Biochemist: What does the starting design look like on its target, the exodeoxyribonuclease 7 small subunit from Alphaproteobacteria?

The target is: MTAEKQPFEDSLKQLEEIVTKMESGGLSLEDSIQLYEKGMALKKLCQQDLEAASLKIEKLNLSAAPSSQENA

The 88-residue starting minibinder is: MSKLSKKERKKEKLEFGKKLLKIAKKLEEEIDELDDEEEEKAKKILESGGPKNDEEIIAVAKVKLKLVLKKFAKALRNLGDELLKEAD

Computed backbone of the complex, before any changes:
Amino acid sequence: MTAEKQPFEDSLKQLEEIVTKMESGGLSLEDSIQLYEKGMALKKLCQQDLEAASLKIEKLNLSAAPSSQENA
Amino acid sequence: MSKLSKKERKKEKLEFGKKLLKIAKKLEEEIDELDDEEEEKAKKILESGGPKNDEEIIAVAKVKLKLVLKKFAKALRNLGDELLKEAD
Repeated sequence: MTAEKQPFEDSLKQLEEIVTKMESGGLSLEDSIQLYEKGMALKKLCQQDLEAASLKIEKLNLSAAPSSQENA
Repeated sequence: MSKLSKKERKKEKLEFGKKLLKIAKKLEEEIDELDDEEEEKAKKILESGGPKNDEEIIAVAKVKLKLVLKKFAKALRNLGDELLKEAD
């Protein structure tokens, strides 16, 4: 089982949870650093997923072919 | 890094708090550079019953991310402000 790649919506929900924890207040410095680092990692995953999907769609549109083959 | 002196912990809070404020500002600027036309497109897609193809799915997802990133930037700013306040 390969679980390294998360669906975009799952990553987005996790980022929202990080934001909620940050907004609750009272975090130690160590917790603040951990939430910051996790939040930045989740942001990057979300952005990478959207960028990859956008590129895939752009390549399909440029080909303008009714083909089942996909560039991955 | 198990036990830092009080002076070292204060300095670390100050440095991290300043870092968070800089990152929050940069993220807010990044969000403002996003295309407003994509936001309007996503609103129209949602009003018409949701995305019908992959291009529309991506358009809606981009706006969802933008909204969450706005909240994240605000949370980073608030956390940075709090850390600086604690560091005096």

Structural biologist: All structures and outcomes here are computed, with nothing measured in a lab. The binder's first helix, including Phe16, Leu20, Ile23 and Leu27, lies along the target from Leu29 to Lys43. Its third helix makes contacts from Asp54 to Leu83, setting Leu65, Val68 and Phe72 against a largely hydrophobic surface. This design is our baseline until a candidate betters it.

Biochemist: What happens with L20M+A61D+L69D+L79S?

Structural biologist: Predicted affinity is about the same. Binder Asp69 forms a salt bridge with target Lys43, while positions 20 and 79 give up their packing against target Tyr36 and Ser32. The gains and losses may cancel.

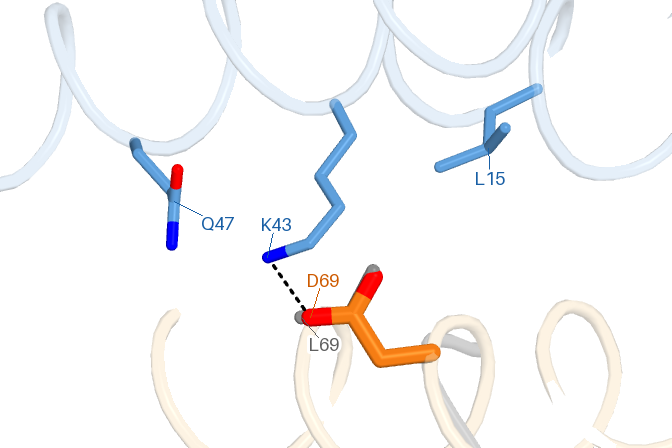
L69D beside target Leu15, Lys43 and Gln47, with the old side chain gray, the new one orange and target residues blue. The close-ups each come from a single predicted structure, whose polar contacts are dashed; the text goes by what most predictions agree on, which may be fewer bonds.

Biochemist: And F16M+K62E+L69I+F72Y?

Structural biologist: Predicted binding hardly changes. Binder Tyr72 keeps phenylalanine's contacts and adds hydrogen bonds to the target backbone at Tyr36 and Met40. Binder Met16, however, no longer reaches target Ser32 or Tyr36.

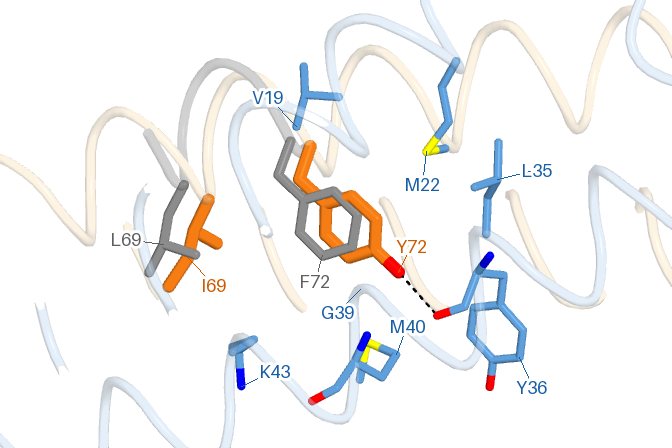
F72Y+L69I with target residues including Tyr36, Met40 and Lys43.

Biochemist: What about K19P+F72M+L76M+E82A?

Structural biologist: Predicted affinity decreases. Without its ring, binder position 72 loses target Leu15 and Met22. Binder Pro19 drops lysine's contact with target Tyr36, and proline, lacking a backbone NH, may also distort the first helix. Either could contribute.

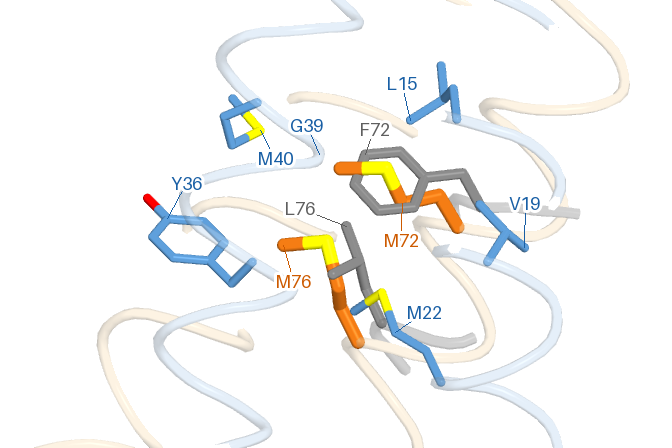
F72M+L76M near target Leu15, Val19, Met22 and Tyr36.

Biochemist: How does L27K+A61M+L69I+L79F fare?

Structural biologist: It is predicted to impair binding. Binder Met61 extends beyond alanine's reach to target Leu50 and Ala53, but binder Lys27 puts a positive charge beside target Lys43, where leucine was neutral. Repulsion plausibly outweighs the added packing.

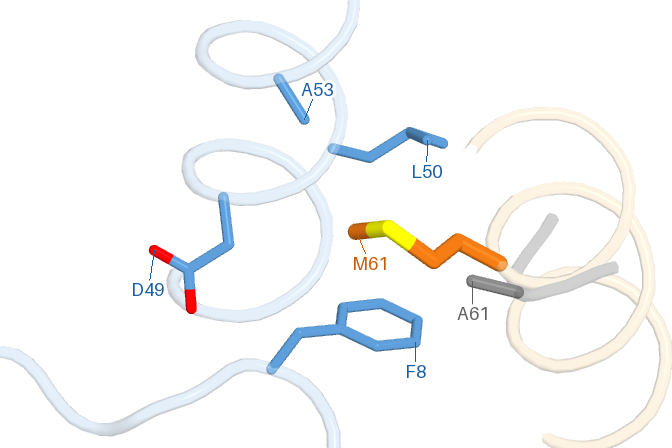
A61M among target Phe8, Asp49, Leu50 and Ala53.

Biochemist: What does L27T+E30D+K62L+V68Y do?

Structural biologist: This candidate is predicted to diminish binding. Binder Thr27 and Tyr68 gain hydrogen bonds to target Lys43 and Glu16, respectively, but the tyrosine loses valine's contact with target Leu15. Its bulky ring may fit poorly, and hydrogen bonds that compete with water often repay little.

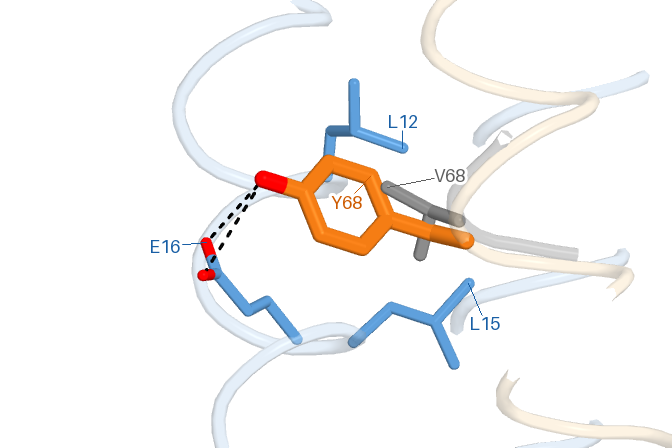
V68Y beside target Leu12, Leu15 and Glu16.

Biochemist: And E12P+F16L+E30S+L65Q?

Structural biologist: Predicted affinity decreases here. Binder Leu16 misses target Leu29 and Tyr36, which phenylalanine covered, and a proline enters the first helix. Binder Gln65 hydrogen-bonds to the backbone of target Cys46 but loses target Phe8 and Gln47. A polar amide may suit that greasy patch badly, though its effect isn't isolated.

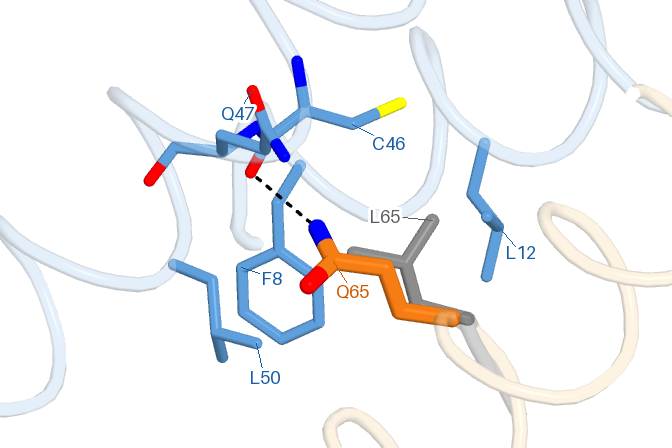
L65Q among target Phe8, Leu12, Cys46, Gln47 and Leu50.

Biochemist: What comes of L20V+K62S+F72S+E82H?

Structural biologist: The set is predicted to impair binding. Binder Phe72 spans target Leu15, Val19, Met22, Gly39 and Met40, whereas serine only grazes that valine. Binder Ala75 also loses target Met22. An unfilled hydrophobic pocket seems the likeliest cause.

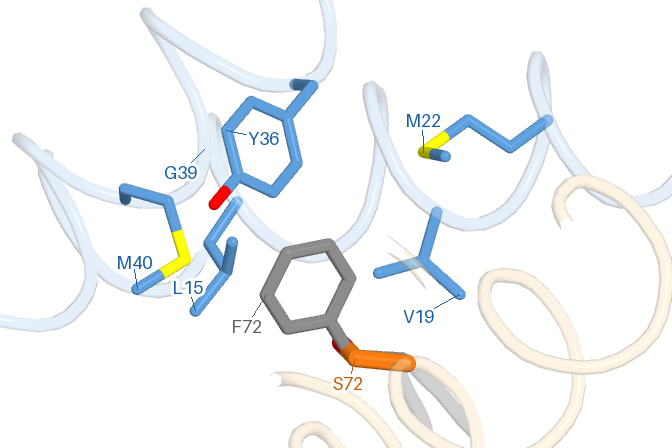
F72S with target residues including Leu15, Val19, Met22 and Met40.

Biochemist: How about E30S+K64M+K71Y+A75R?

Structural biologist: Predicted affinity decreases sharply, and the binder sits differently. Its position 64 moves from target Leu12 to Tyr36, and position 75 from target Met22 to Leu50. A long, charged arginine may not fit where alanine did, but the contacts cannot say which mutation drives the move.

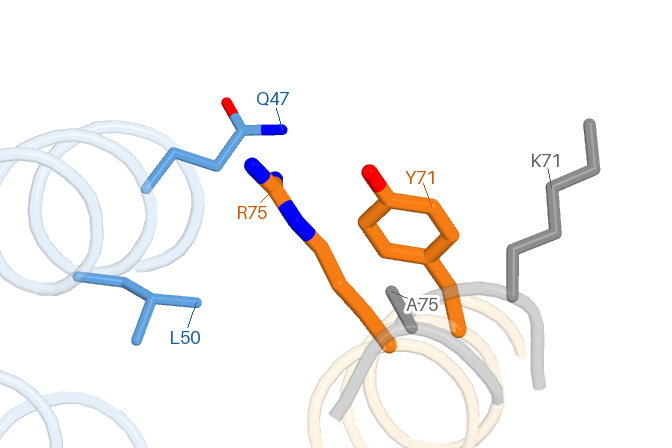
A75R+K71Y near target Gln47 and Leu50, with the old binder superimposed on the new pose.

Biochemist: And I58K+A61Q+L65Y+E82K?

Structural biologist: There is little change in predicted affinity. Binder Tyr65 retains target Phe8, Cys46 and Leu50, and binder Lys58 still rests against target Ala53 and Ile57. Both seem to offer enough nonpolar surface to stand in for the originals.

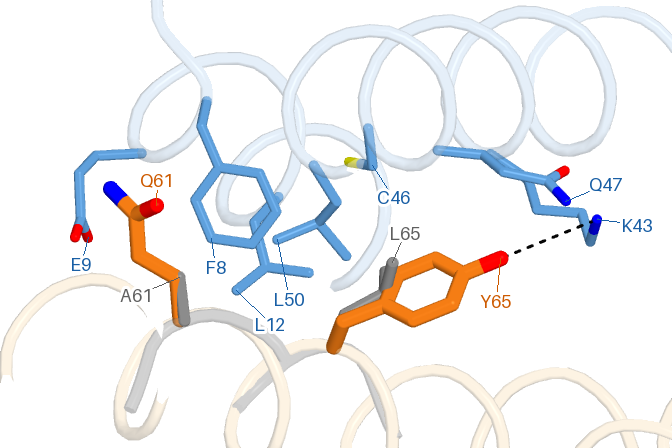
L65Y+A61Q near target Phe8, Lys43, Cys46 and Leu50.

Biochemist: What about K13R+L27M+E55D+F72Y?

Structural biologist: Predicted binding stays about level. All the replacements keep their target neighbours. Binder Tyr72 again adds hydrogen bonds to the target backbone, so its hydroxyl appears tolerated without offering a clear benefit.

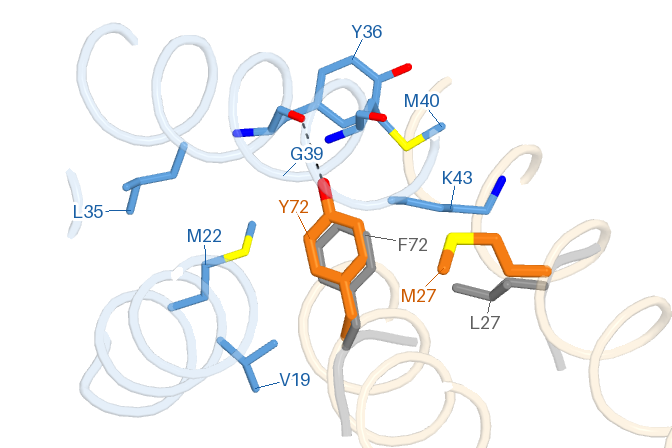
F72Y+L27M near target Met22, Tyr36, Met40 and Lys43.

Biochemist: How does L27I+E55H+F72Y+L83M compare?

Structural biologist: It roughly matches the baseline's predicted affinity. Binder His55 packs against target Ile57 and hydrogen-bonds to target Asn61, both of which glutamate only brushed, and binder Tyr72 repeats its backbone bonds. The contacts don't explain why no gain follows.

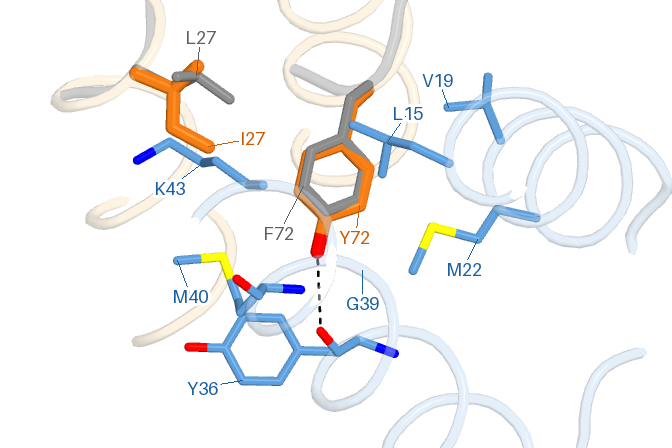
F72Y+L27I near target Val19, Tyr36, Met40 and Lys43.

Biochemist: What happens with K11R+V68L+K70A+L79I?

Structural biologist: Predicted affinity is essentially unchanged. The longer binder Leu68 adds target Val19, but binder Phe72 loses target Leu15. Binder position 79 trades target Ser32 for Met22 and Leu27, while positions 11 and 70 stay off the interface.

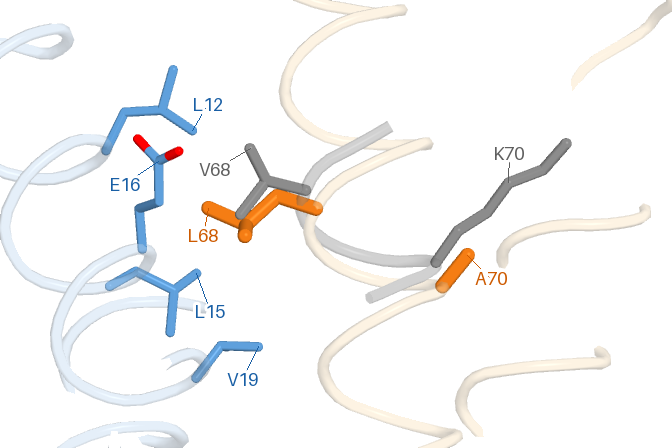
V68L+K70A with target Leu12, Leu15, Glu16 and Val19.

Biochemist: And M1S+I23S+K62R+V68L?

Structural biologist: This is predicted to improve binding, and it becomes the baseline. Binder Ser23 gives up target Met40 but hydrogen-bonds to target Tyr36. Binder Arg62 swaps packing against target Leu50 for a hydrogen bond to target Ser54. Binder Leu68 again reaches target Val19, now at no cost to its neighbour Phe72, and binder Ser1, in a loop, makes no lasting contact. Fuller packing and the polar bonds may both help, but no mutation earns the credit alone.

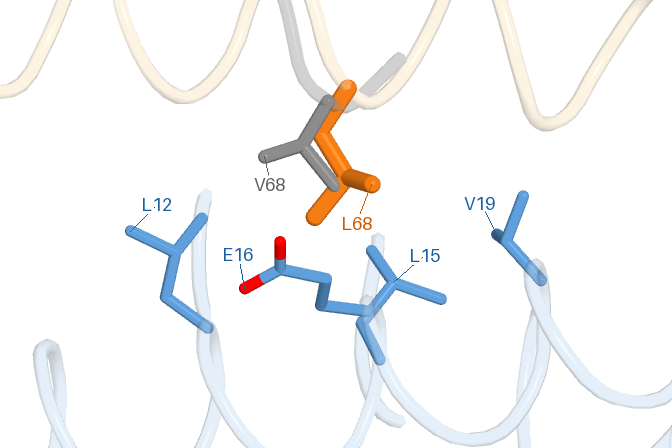
V68L beside target Leu12, Leu15, Glu16 and Val19.

Biochemist: From that baseline, what does L20H+A61Q+L65Q+L76R do?

Structural biologist: It is predicted to diminish binding greatly. Binder Gln65 loses target Phe8 and Leu50, and binder Ser23 lets go of target Tyr36. Binder Arg76 hydrogen-bonds to that tyrosine but brings a charge against target Met22 and Met40. Replacing three interface leucines with polar or charged residues probably costs more than the new bonds return.

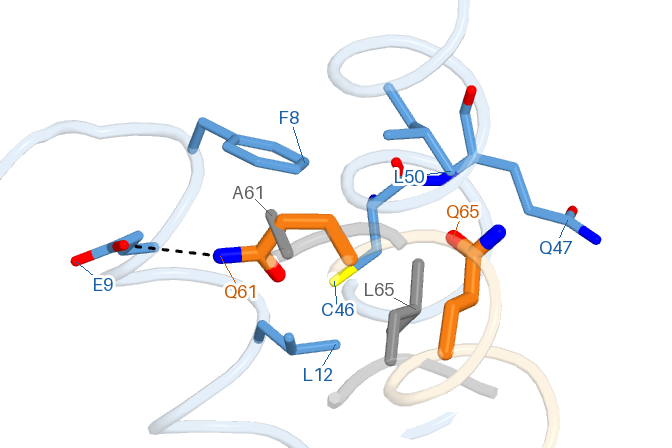
L65Q+A61Q near target Phe8, Glu9, Cys46 and Leu50.

Biochemist: What about E30Q+L68V+L69I+L83V?

Structural biologist: Predicted affinity holds about steady, so the baseline stays. In the first helix, binder Gln30 loses glutamate's salt bridge to target Lys43 and hydrogen bond to target Gln47. The shorter valines at binder positions 68 and 83 lose target Val19 and Leu29. These contacts seem dispensable here, which cautions against crediting the earlier gain to V68L.

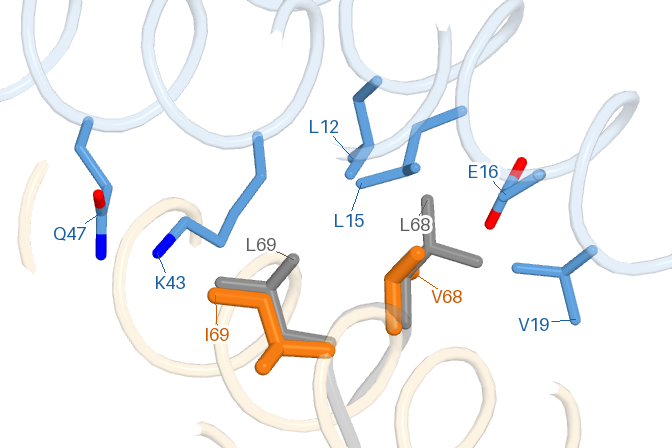
L68V+L69I near target Leu12, Leu15, Val19 and Lys43.

Biochemist: And I58L+A61Q+L76N+L79V?

Structural biologist: Predicted affinity increases, and these mutations are carried forward. Binder Leu58 adds target Leu50 and Ser54 to isoleucine's contacts, and binder Gln61 reaches that same leucine while keeping target Phe8. Binder Asn76 holds target Tyr36 but releases target Met22, which binder Val79 picks up in place of target Ser32. Binder Ser23 and Glu30 each lose a hydrogen bond, so better packing is the plausible explanation.

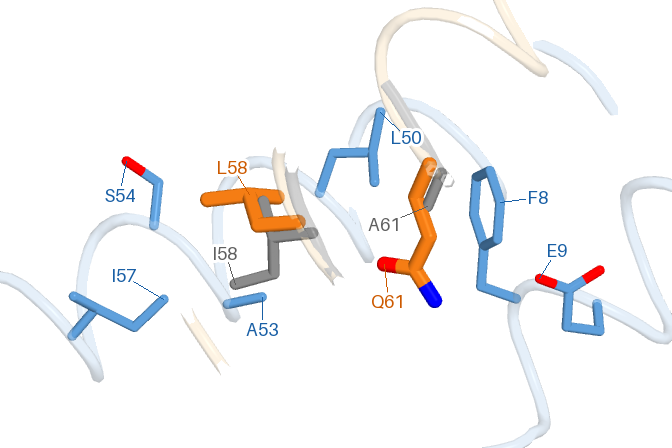
I58L+A61Q near target Phe8, Leu50, Ser54 and Ile57.

Biochemist: Which design is best overall?

Structural biologist: That one, with higher predicted affinity than the start and a confidently modelled interface. It carries M1S+I23S+I58L+A61Q+K62R+V68L+L76N+L79V.

Its sequence is: SSKLSKKERKKEKLEFGKKLLKSAKKLEEEIDELDDEEEEKAKKILESGGPKNDEEILAVQRVKLKLLLKKFAKANRNVGDELLKEAD

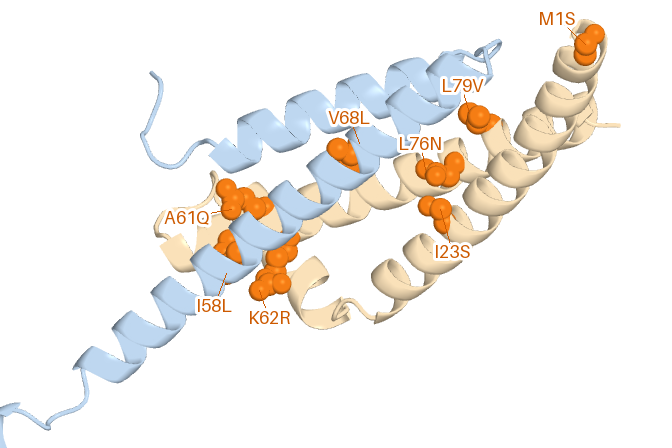
The final complex, with the target pale blue, the binder pale orange and side chains that differ from the start as orange spheres.

Biochemist: So what does this target want from a binder?

Structural biologist: The mutations come in groups, so each preference is an inference. The predictions favor a hydrophobic stripe on the binder's third helix: phenylalanine or tyrosine at 72 between target Val19, Met22 and Met40, valine or leucine at 68, and leucine or tyrosine at 65. Binder Leu58 and Gln61 extend the packing around target Leu50, and the smaller Asn76 and Val79 work as part of that set.

On the first helix, the best design keeps Phe16 and Leu20 against target Tyr36, with its own Ser23 alongside, and an uncharged, nonpolar residue at 27 next to target Lys43.

The predictions disfavor candidates with proline in the first helix, lysine at 27, glutamine at 65, tyrosine at 68, no ring at 72, or arginine at 75 or 76. They favor keeping the target's hydrophobic surface covered over adding hydrogen bonds at its expense.